A helical protein surface that mixes leucines and methionines with serines and charged residues poses a double problem. A binder has to cover the greasy patches, and it also has to offer partners to the polar groups it shields from water. Here the surface belongs to a VPS28 C-terminal domain-containing protein from Enterobacterales, and the binder is a nanobody.

Target sequence: MTGWHLKLWRKSMLWKRERAATELGVSLRTYKSYENAKEVKRAVGLATVTLSLISMMPTLKTEQVSRERLVQLLGEMTESVNTEG

Starting nanobody: DVQLVESGGGLVQAGGSLRLSCAASGFTIGLYNTYWGRQAPGKGREWVSGIANNGDNTAYASSVKGRFTISRDNAKNTLYLQMNNLKPEDTALYYCAKLGPFPFGPRSEEGFYYWGQGTQVTVSS

Here is the predicted structure of the unmutated complex.
């Protein structure tokens, strides 16, 4: 995962950098360095998947979601962290 | 196949209201963060409003805050934009967009967003 991908992920969450830093448990300065890096450590990539999953749980609890759509979603979320790195 | 189809645009006088709809197919809209954007003639794309997949977190561009309201109906798999107190500067092609929960590909921002063809909103003074 690149810093550019991390930036795009944060924007998709509707978060400012301050919120993203808090959610990842790092300082704002450290978080900004992540977004500017060519590569971000694997632990950060895994954390973004977890944070995205947490954000969708209310919808999963209240809506009828087919197995097909759930597998589609989970497949999309995990694909980028299943590569050798 | 992921598709987004916008509707509800038209010609309206300044101070008027319109409600835009974005019908989604090929994915469950409530599982994704989704957005409205617009493009005025001769200008770049402008982000207008977004709604998080949990439904409680919304955001607006400063130019539309207080006048526009984003909402979602998961049962209809549809995103809405209620536009009130319209101004001539709101004239644009309005489109909805979908993001995946994680990066789509390293090669373009288009892999980050899926969007429809748009619906034209024209506000006369």
């Amino acid at each position: 995962m690149t810093g550019w991908h991390l930036k795009l992920w944060r924007k998709s969450m509707l978060w400012k950098r301050e919120r993203a830093a808090t959610e990842l448990g790092v300082s704002l300065r450290t978080y900004k360095s992540y977004e500017n890096a060519k590569e971000v450590k694997r632990a950060v990539g895994l954390a973004t998947v977890t944070l995205s999953l947490i954000s969708m749980m209310p919808t999963l609890k209240t809506e009828q979601v087919s197995r097909e759509r759930l597998v589609q979603l989970l497949g999309e979320m995990t694909e980028s962290v299943n590569t050798e790195g | 196949d992921v598709q987004l189809v916008e509707s509800g645009g038209g010609l309206v006088q300044a101070g008027g209201s319109l409600r835009l709809s974005c019908a989604a197919s090929g994915f469950t809209i409530g599982l994704y963060n989704t957005y409205w954007g617009r493009q005025a003639p001769g200008k770049g794309r402008e982000w207008v409003s977004g709604i998080a997949n949990n439904g409680d977190n919304t955001a607006y561009a400063s130019s539309v805050k207080g006048r526009f309201t984003i909402s979602r109906d998961n049962a209809k798999n549809t995103l809405y934009l209620q536009m009130n107190n319209l101004k001539p500067e709101d004239t644009a092609l309005y489109y909805c967009a979908k993001l995946g929960p994680f990066p789509f590909g390293p090669r373009s921002e288009e892999g980050f967003y899926y969007w429809g063809q748009g619906t034209q909103v024209t506000v006369s003074s």

All structures and binding effects here are computed, and only experiments could confirm them. Numbering is sequential along each chain, with no antibody scheme. Each mutant is built on the best design so far, called the parent.

At the start, CDR1 lays L31 against target T59, L60, V65 and L73, CDR2 hydrogen-bonds through N53 to target S55, and CDR3 reaches target L8, S12, M77 and S80.

The first mutant combines F102N, F104G and P106A in CDR3, and it ranks better. F102 lay against target M1, T48 and S80, of which N102 keeps only S80. G104 grazes the target where F104 had no steady contact, and the backbone of A106 gains a hydrogen bond to target H5. Shedding two large rings and a proline may let the loop settle differently, though no single swap can be credited. All three carry forward.

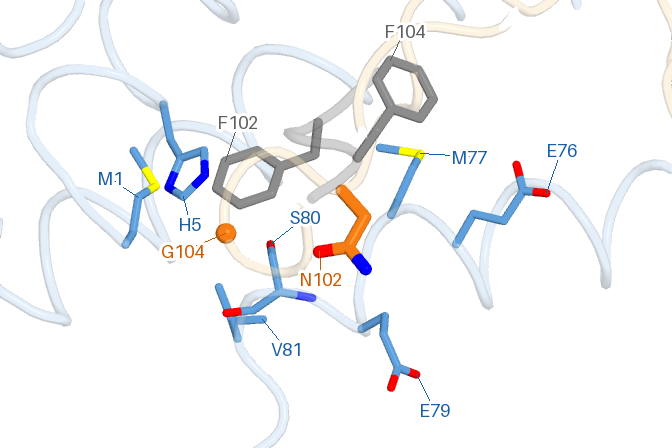
F102N and F104G near target M1, H5 and S80, with old side chains gray, new ones orange and target residues blue. Dashes in these pictures mark polar contacts in a single prediction; the description keeps to bonds found in a majority of the models.

With Y32F in CDR1, N54D in CDR2 and Y113F in CDR3, predicted binding is weaker. Y32 rested on target L73 and hydrogen-bonded to target E76, while the other two residues made only slight contact. Losing the Y32 hydroxyl is a plausible cost, but the mutant cannot be placed reliably on the target, so the cause stays open.

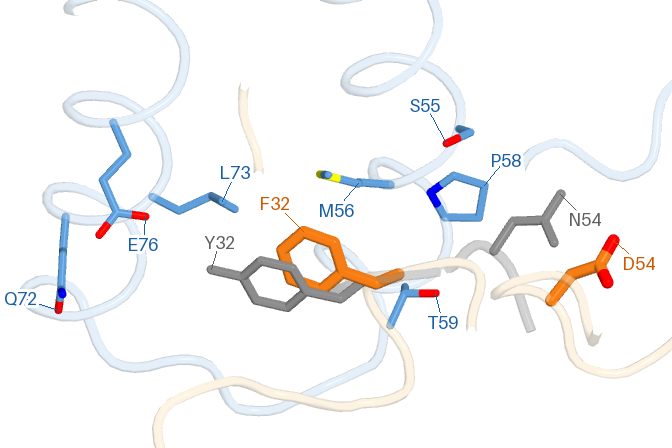
Y32F and N54D, with target S55, T59, L73 and E76.

F112Y in CDR3 leaves predicted affinity about the same. F112 only brushes target L8, and the tyrosine finds no lasting partner, so its added hydroxyl appears to offer nothing. The parent keeps phenylalanine.

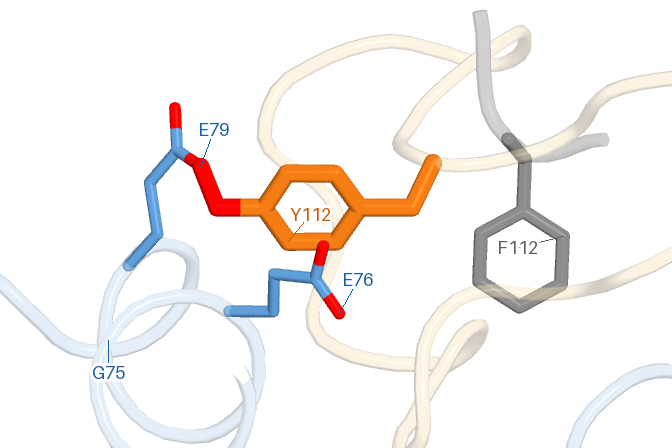
F112Y with target G75, E76 and E79, the old binder overlaid on the new pose.

G105K, also in CDR3, is predicted to stabilize the complex. The glycine skimmed target S80 and the lysine skims target H5, which explains little. Elsewhere, binder Y35 gains contact with target S12 and L14 and a hydrogen bond to the S12 backbone, while binder N33, L99 and P101 lose some packing. The benefit may therefore be indirect. K105 joins the parent.

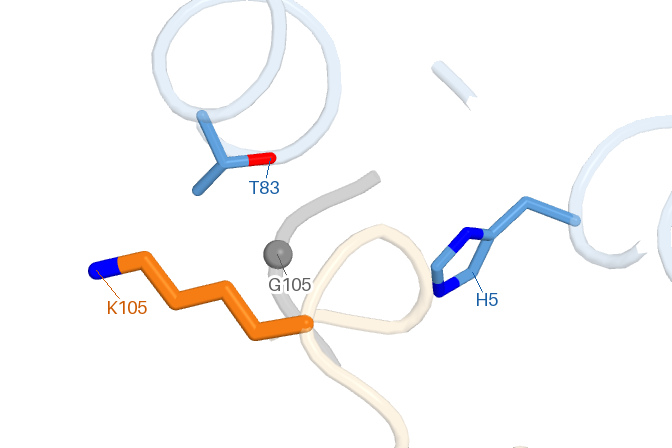
G105K beside target H5 and T83.

Predicted affinity increases with L99A, near the start of CDR3. Both leucine and alanine lie at the fringe of target S12. Farther off, binder L31 gains packing with target M56, binder N53 settles against target S55, and binder D56 forms a salt bridge with target R19. Binder G26 and Y32 give up hydrogen bonds to target Q72 and E76. The smaller side chain may let the neighboring loops seat better, and it is kept.

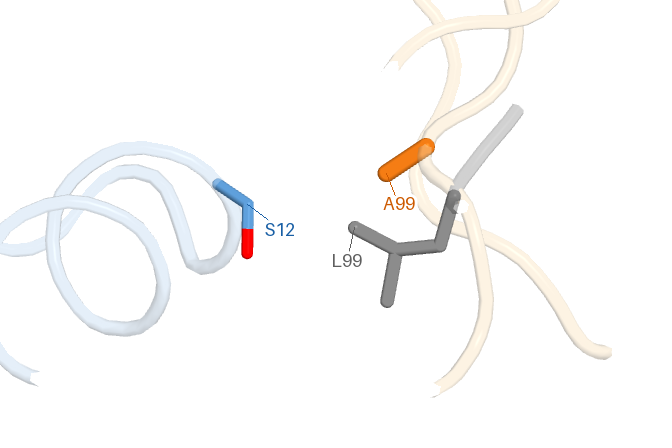
L99A beside target S12.

G50S in CDR2 ranks far worse. The glycine hardly met target L14, whereas serine presses against it and hydrogen-bonds to the backbone of target K11. But the nanobody shifts, and despite other new contacts, binder G30, L31 and Y35 lose interactions with target T59, M56 and S12, respectively. There seems to be no room here for even a small side chain.

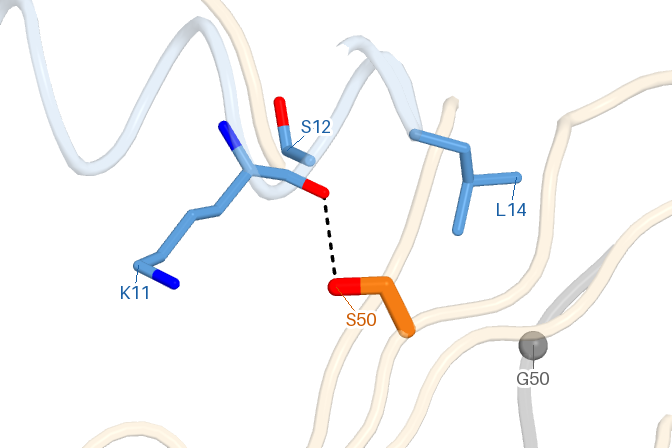
G50S with target K11, S12 and L14.

Combining G26E and L31F in CDR1 with P101L in CDR3 makes no clear difference to the ranking. E26 stays at the edge of target R69, F31 keeps the leucine's partners and adds target L73, and L101 trades target L73 for M56 and M77. This hydrophobic patch appears to accept larger side chains without rewarding them, although opposing effects could cancel. None is adopted.

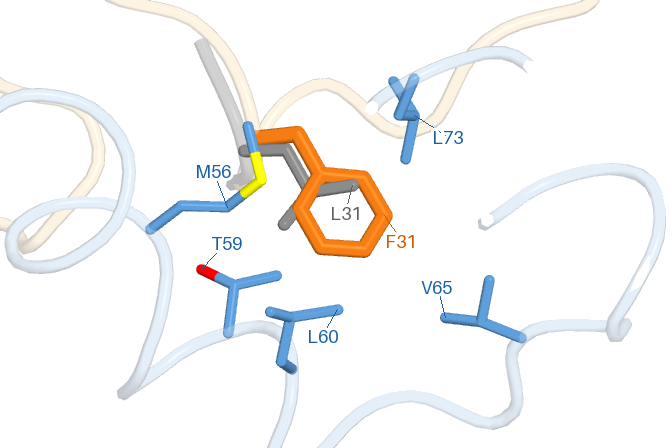
L31F among target M56, T59, L60, V65 and L73.

G26P and N33F in CDR1, together with N53Y in CDR2, are predicted to destabilize the complex. P26 rests on target R69, and both new rings find packing partners. However, the hydrogen bonds from N33 to the target S12 backbone and from N53 to target S55 disappear, and binder Y35 loses its hold on target S12 and L14. The new contacts probably fail to repay these losses.

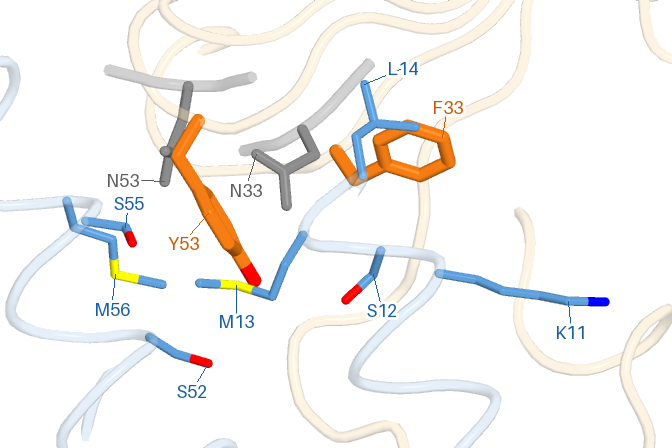
N53Y and N33F, with target S12, M13, L14, S55 and M56.

For G30L and L31H in CDR1 plus P103D in CDR3, predicted binding is far weaker. In the parent, the G30 backbone hydrogen-bonds to target T59, L31 sits in its hydrophobic patch, and P103 lies against target L8 and W9. Histidine and aspartate are likely poor matches for such greasy surroundings, but no trustworthy model of this complex emerges to show which swap matters.

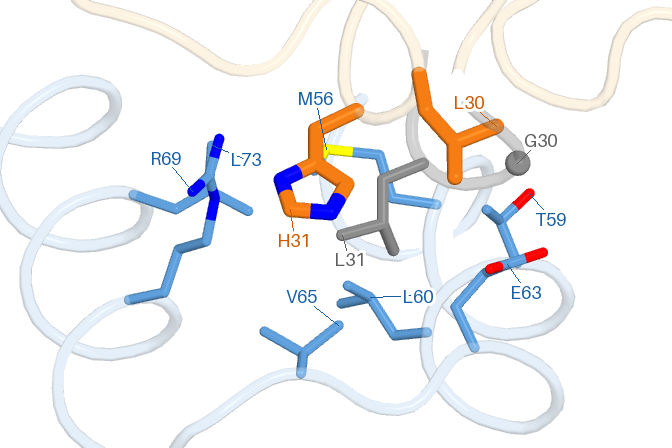
L31H and G30L, with target M56, T59, L60 and V65.

The CDR3 swap P101A ranks level with the parent. Proline touches target L73 and E76, and alanine retains only E76. This suggests that the ring's contact with the leucine is dispensable, though with nothing gained the proline stays.

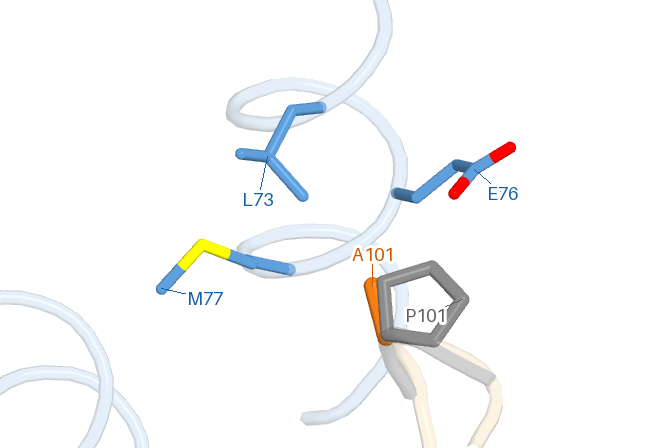
P101A near target L73, E76 and M77.

Predicted affinity decreases with F112W. In the current parent, F112 sits against target L8 and S12, and tryptophan does the same. Nearby, binder P101 and P103 gain packing, but binder N102 loses its hydrogen bond to the backbone of target E76. The larger ring may nudge CDR3 out of its preferred shape.

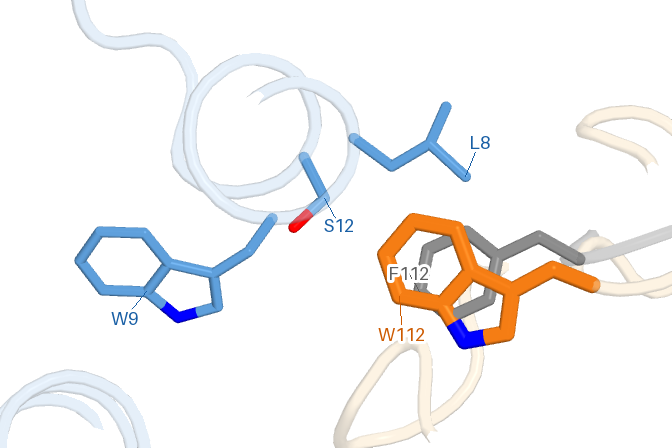
F112W with target L8, W9 and S12.

A mutant carrying P103E, A106I and F112M, all in CDR3, ranks far worse. E103 leaves the proline's place on target L8 and W9, I106 preserves the alanine's contacts with target W4 and H5, and M112 keeps target L8 but loses S12. Binder N102 and G104 also lose hydrogen bonds. Putting a charge in place of the proline is a reasonable suspect, but its effect is not isolated.

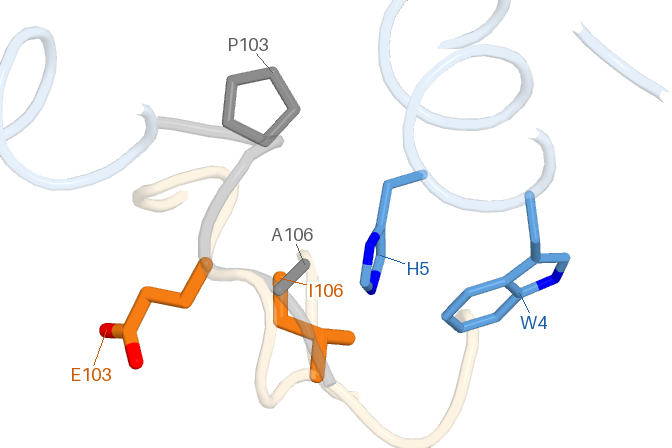
P103E and A106I near target W4 and H5, the old binder overlaid on the new pose.

E109Y in CDR3 leaves predicted binding essentially unchanged. Tyrosine maintains the glutamate's packing against target L8 but cannot form its salt bridge with target K11, and binder G104 loses its hydrogen bond to target H5. The bridge may be worth little, as is common when water competes for the charges. The parent retains E109.

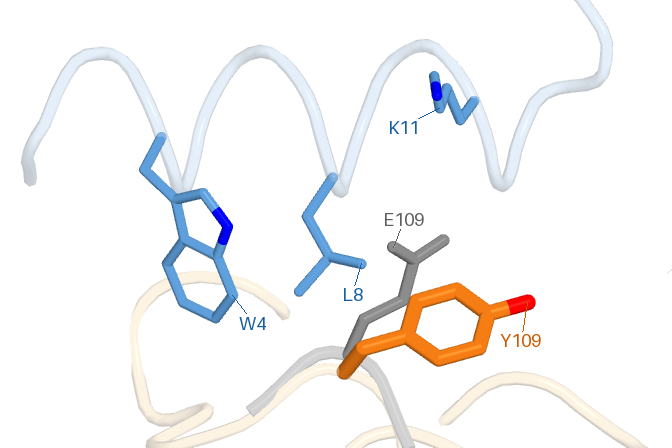
E109Y with target W4, L8 and K11.

G104N, in the same loop, is predicted neither to stabilize nor to destabilize the complex. Asparagine exchanges the glycine's backbone hydrogen bond to target H5 for contact with target M1 and a hydrogen bond to target S80. Meanwhile, binder D56 loses its salt bridge and binder P103 slips off target L8. Gains and losses seem to balance, and glycine remains.

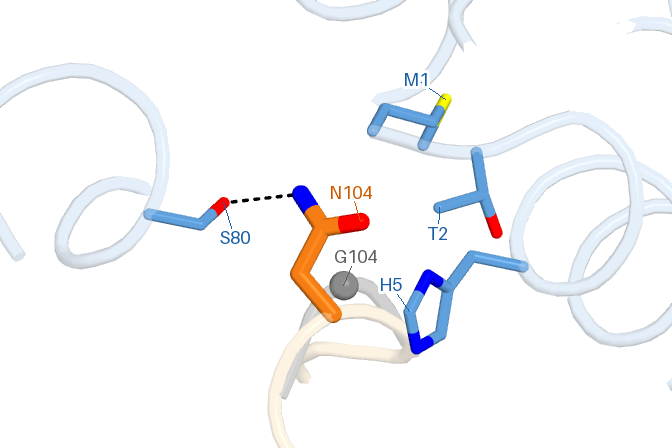
G104N near target M1, T2, H5 and S80.

With T28D in CDR1 and A106F and Y113H in CDR3, predicted affinity decreases sharply. D28 trades packing against target V65 for a salt bridge with target R69, F106 loses the alanine's hold on target W4 and H5, and H113 has no steady partner. The nanobody moves, and binder G30 and L31 lose their interactions with target T59. Either the new charge or the bulky ring could drive this displacement.

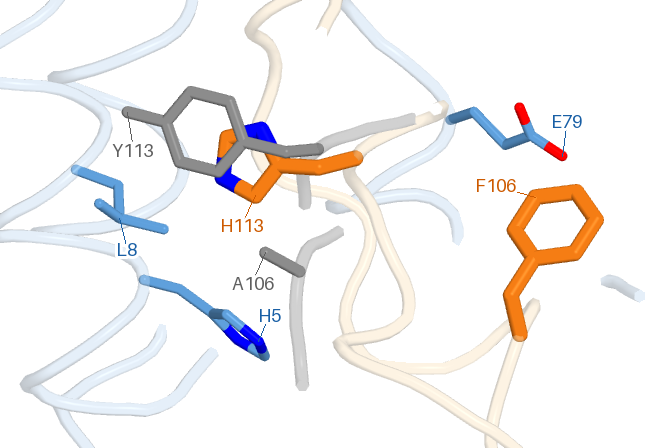
A106F and Y113H with target H5, L8 and E79, the old binder overlaid on the new pose.

P103N alone is predicted to destabilize the complex greatly. Where proline lay against target L8 and W9, asparagine merely grazes target S80 and V81. Hydrogen bonds appear in other loops, but binder N102, K105 and L31 lose interactions with target S80, E79 and M56, respectively. The proline probably supplies both a nonpolar surface and a constraint on loop shape, which fits the poor ranking of the mutants containing P103D and P103E.

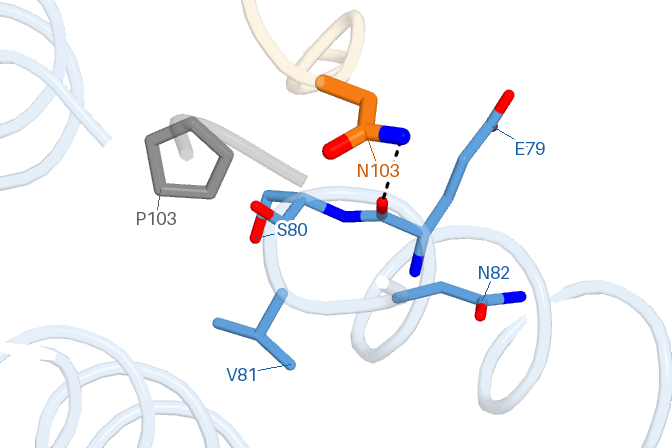
P103N with target E79, S80, V81 and N82, the old binder overlaid on the new pose.

The best design overall carries L99A, F102N, F104G, G105K and P106A. It ranks far better than the starting nanobody, and its interface is predicted with confidence.

Final sequence: DVQLVESGGGLVQAGGSLRLSCAASGFTIGLYNTYWGRQAPGKGREWVSGIANNGDNTAYASSVKGRFTISRDNAKNTLYLQMNNLKPEDTALYYCAKAGPNPGKARSEEGFYYWGQGTQVTVSS

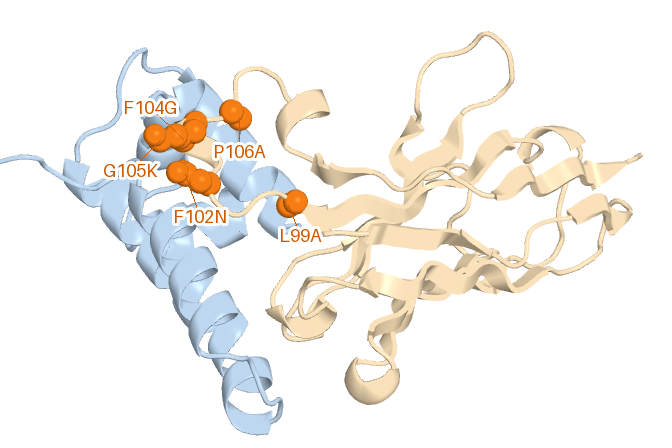
The whole final complex, with the target pale blue, the binder pale orange and side chains that differ from the start as orange spheres.

Against this target, the predictions favor nonpolar side chains on two patches: binder L31 on target M56, L60 and V65, and binder P103 on target L8 and W9, with F112 alongside. Around these they favor polar partners, with binder N33 and Y35 bonding to the target S12 backbone, N53 to target S55, and N102 to target E76 and S80. Binder D56 and K105 pair with target R19 and E79 in the final model, though the worth of each salt bridge is uncertain. Small residues suit binder positions 50 and 99, while 101, 104 and 109 tolerate some change.

The predictions disfavor polar or charged replacements for P103, added bulk at G50, tryptophan at binder position 112 and, less certainly, aromatic rings in place of N33 and N53. Above all, they favor preserving how the loops sit on the target, since a new hydrogen bond or salt bridge does not rescue either mutant in which the nanobody shifts.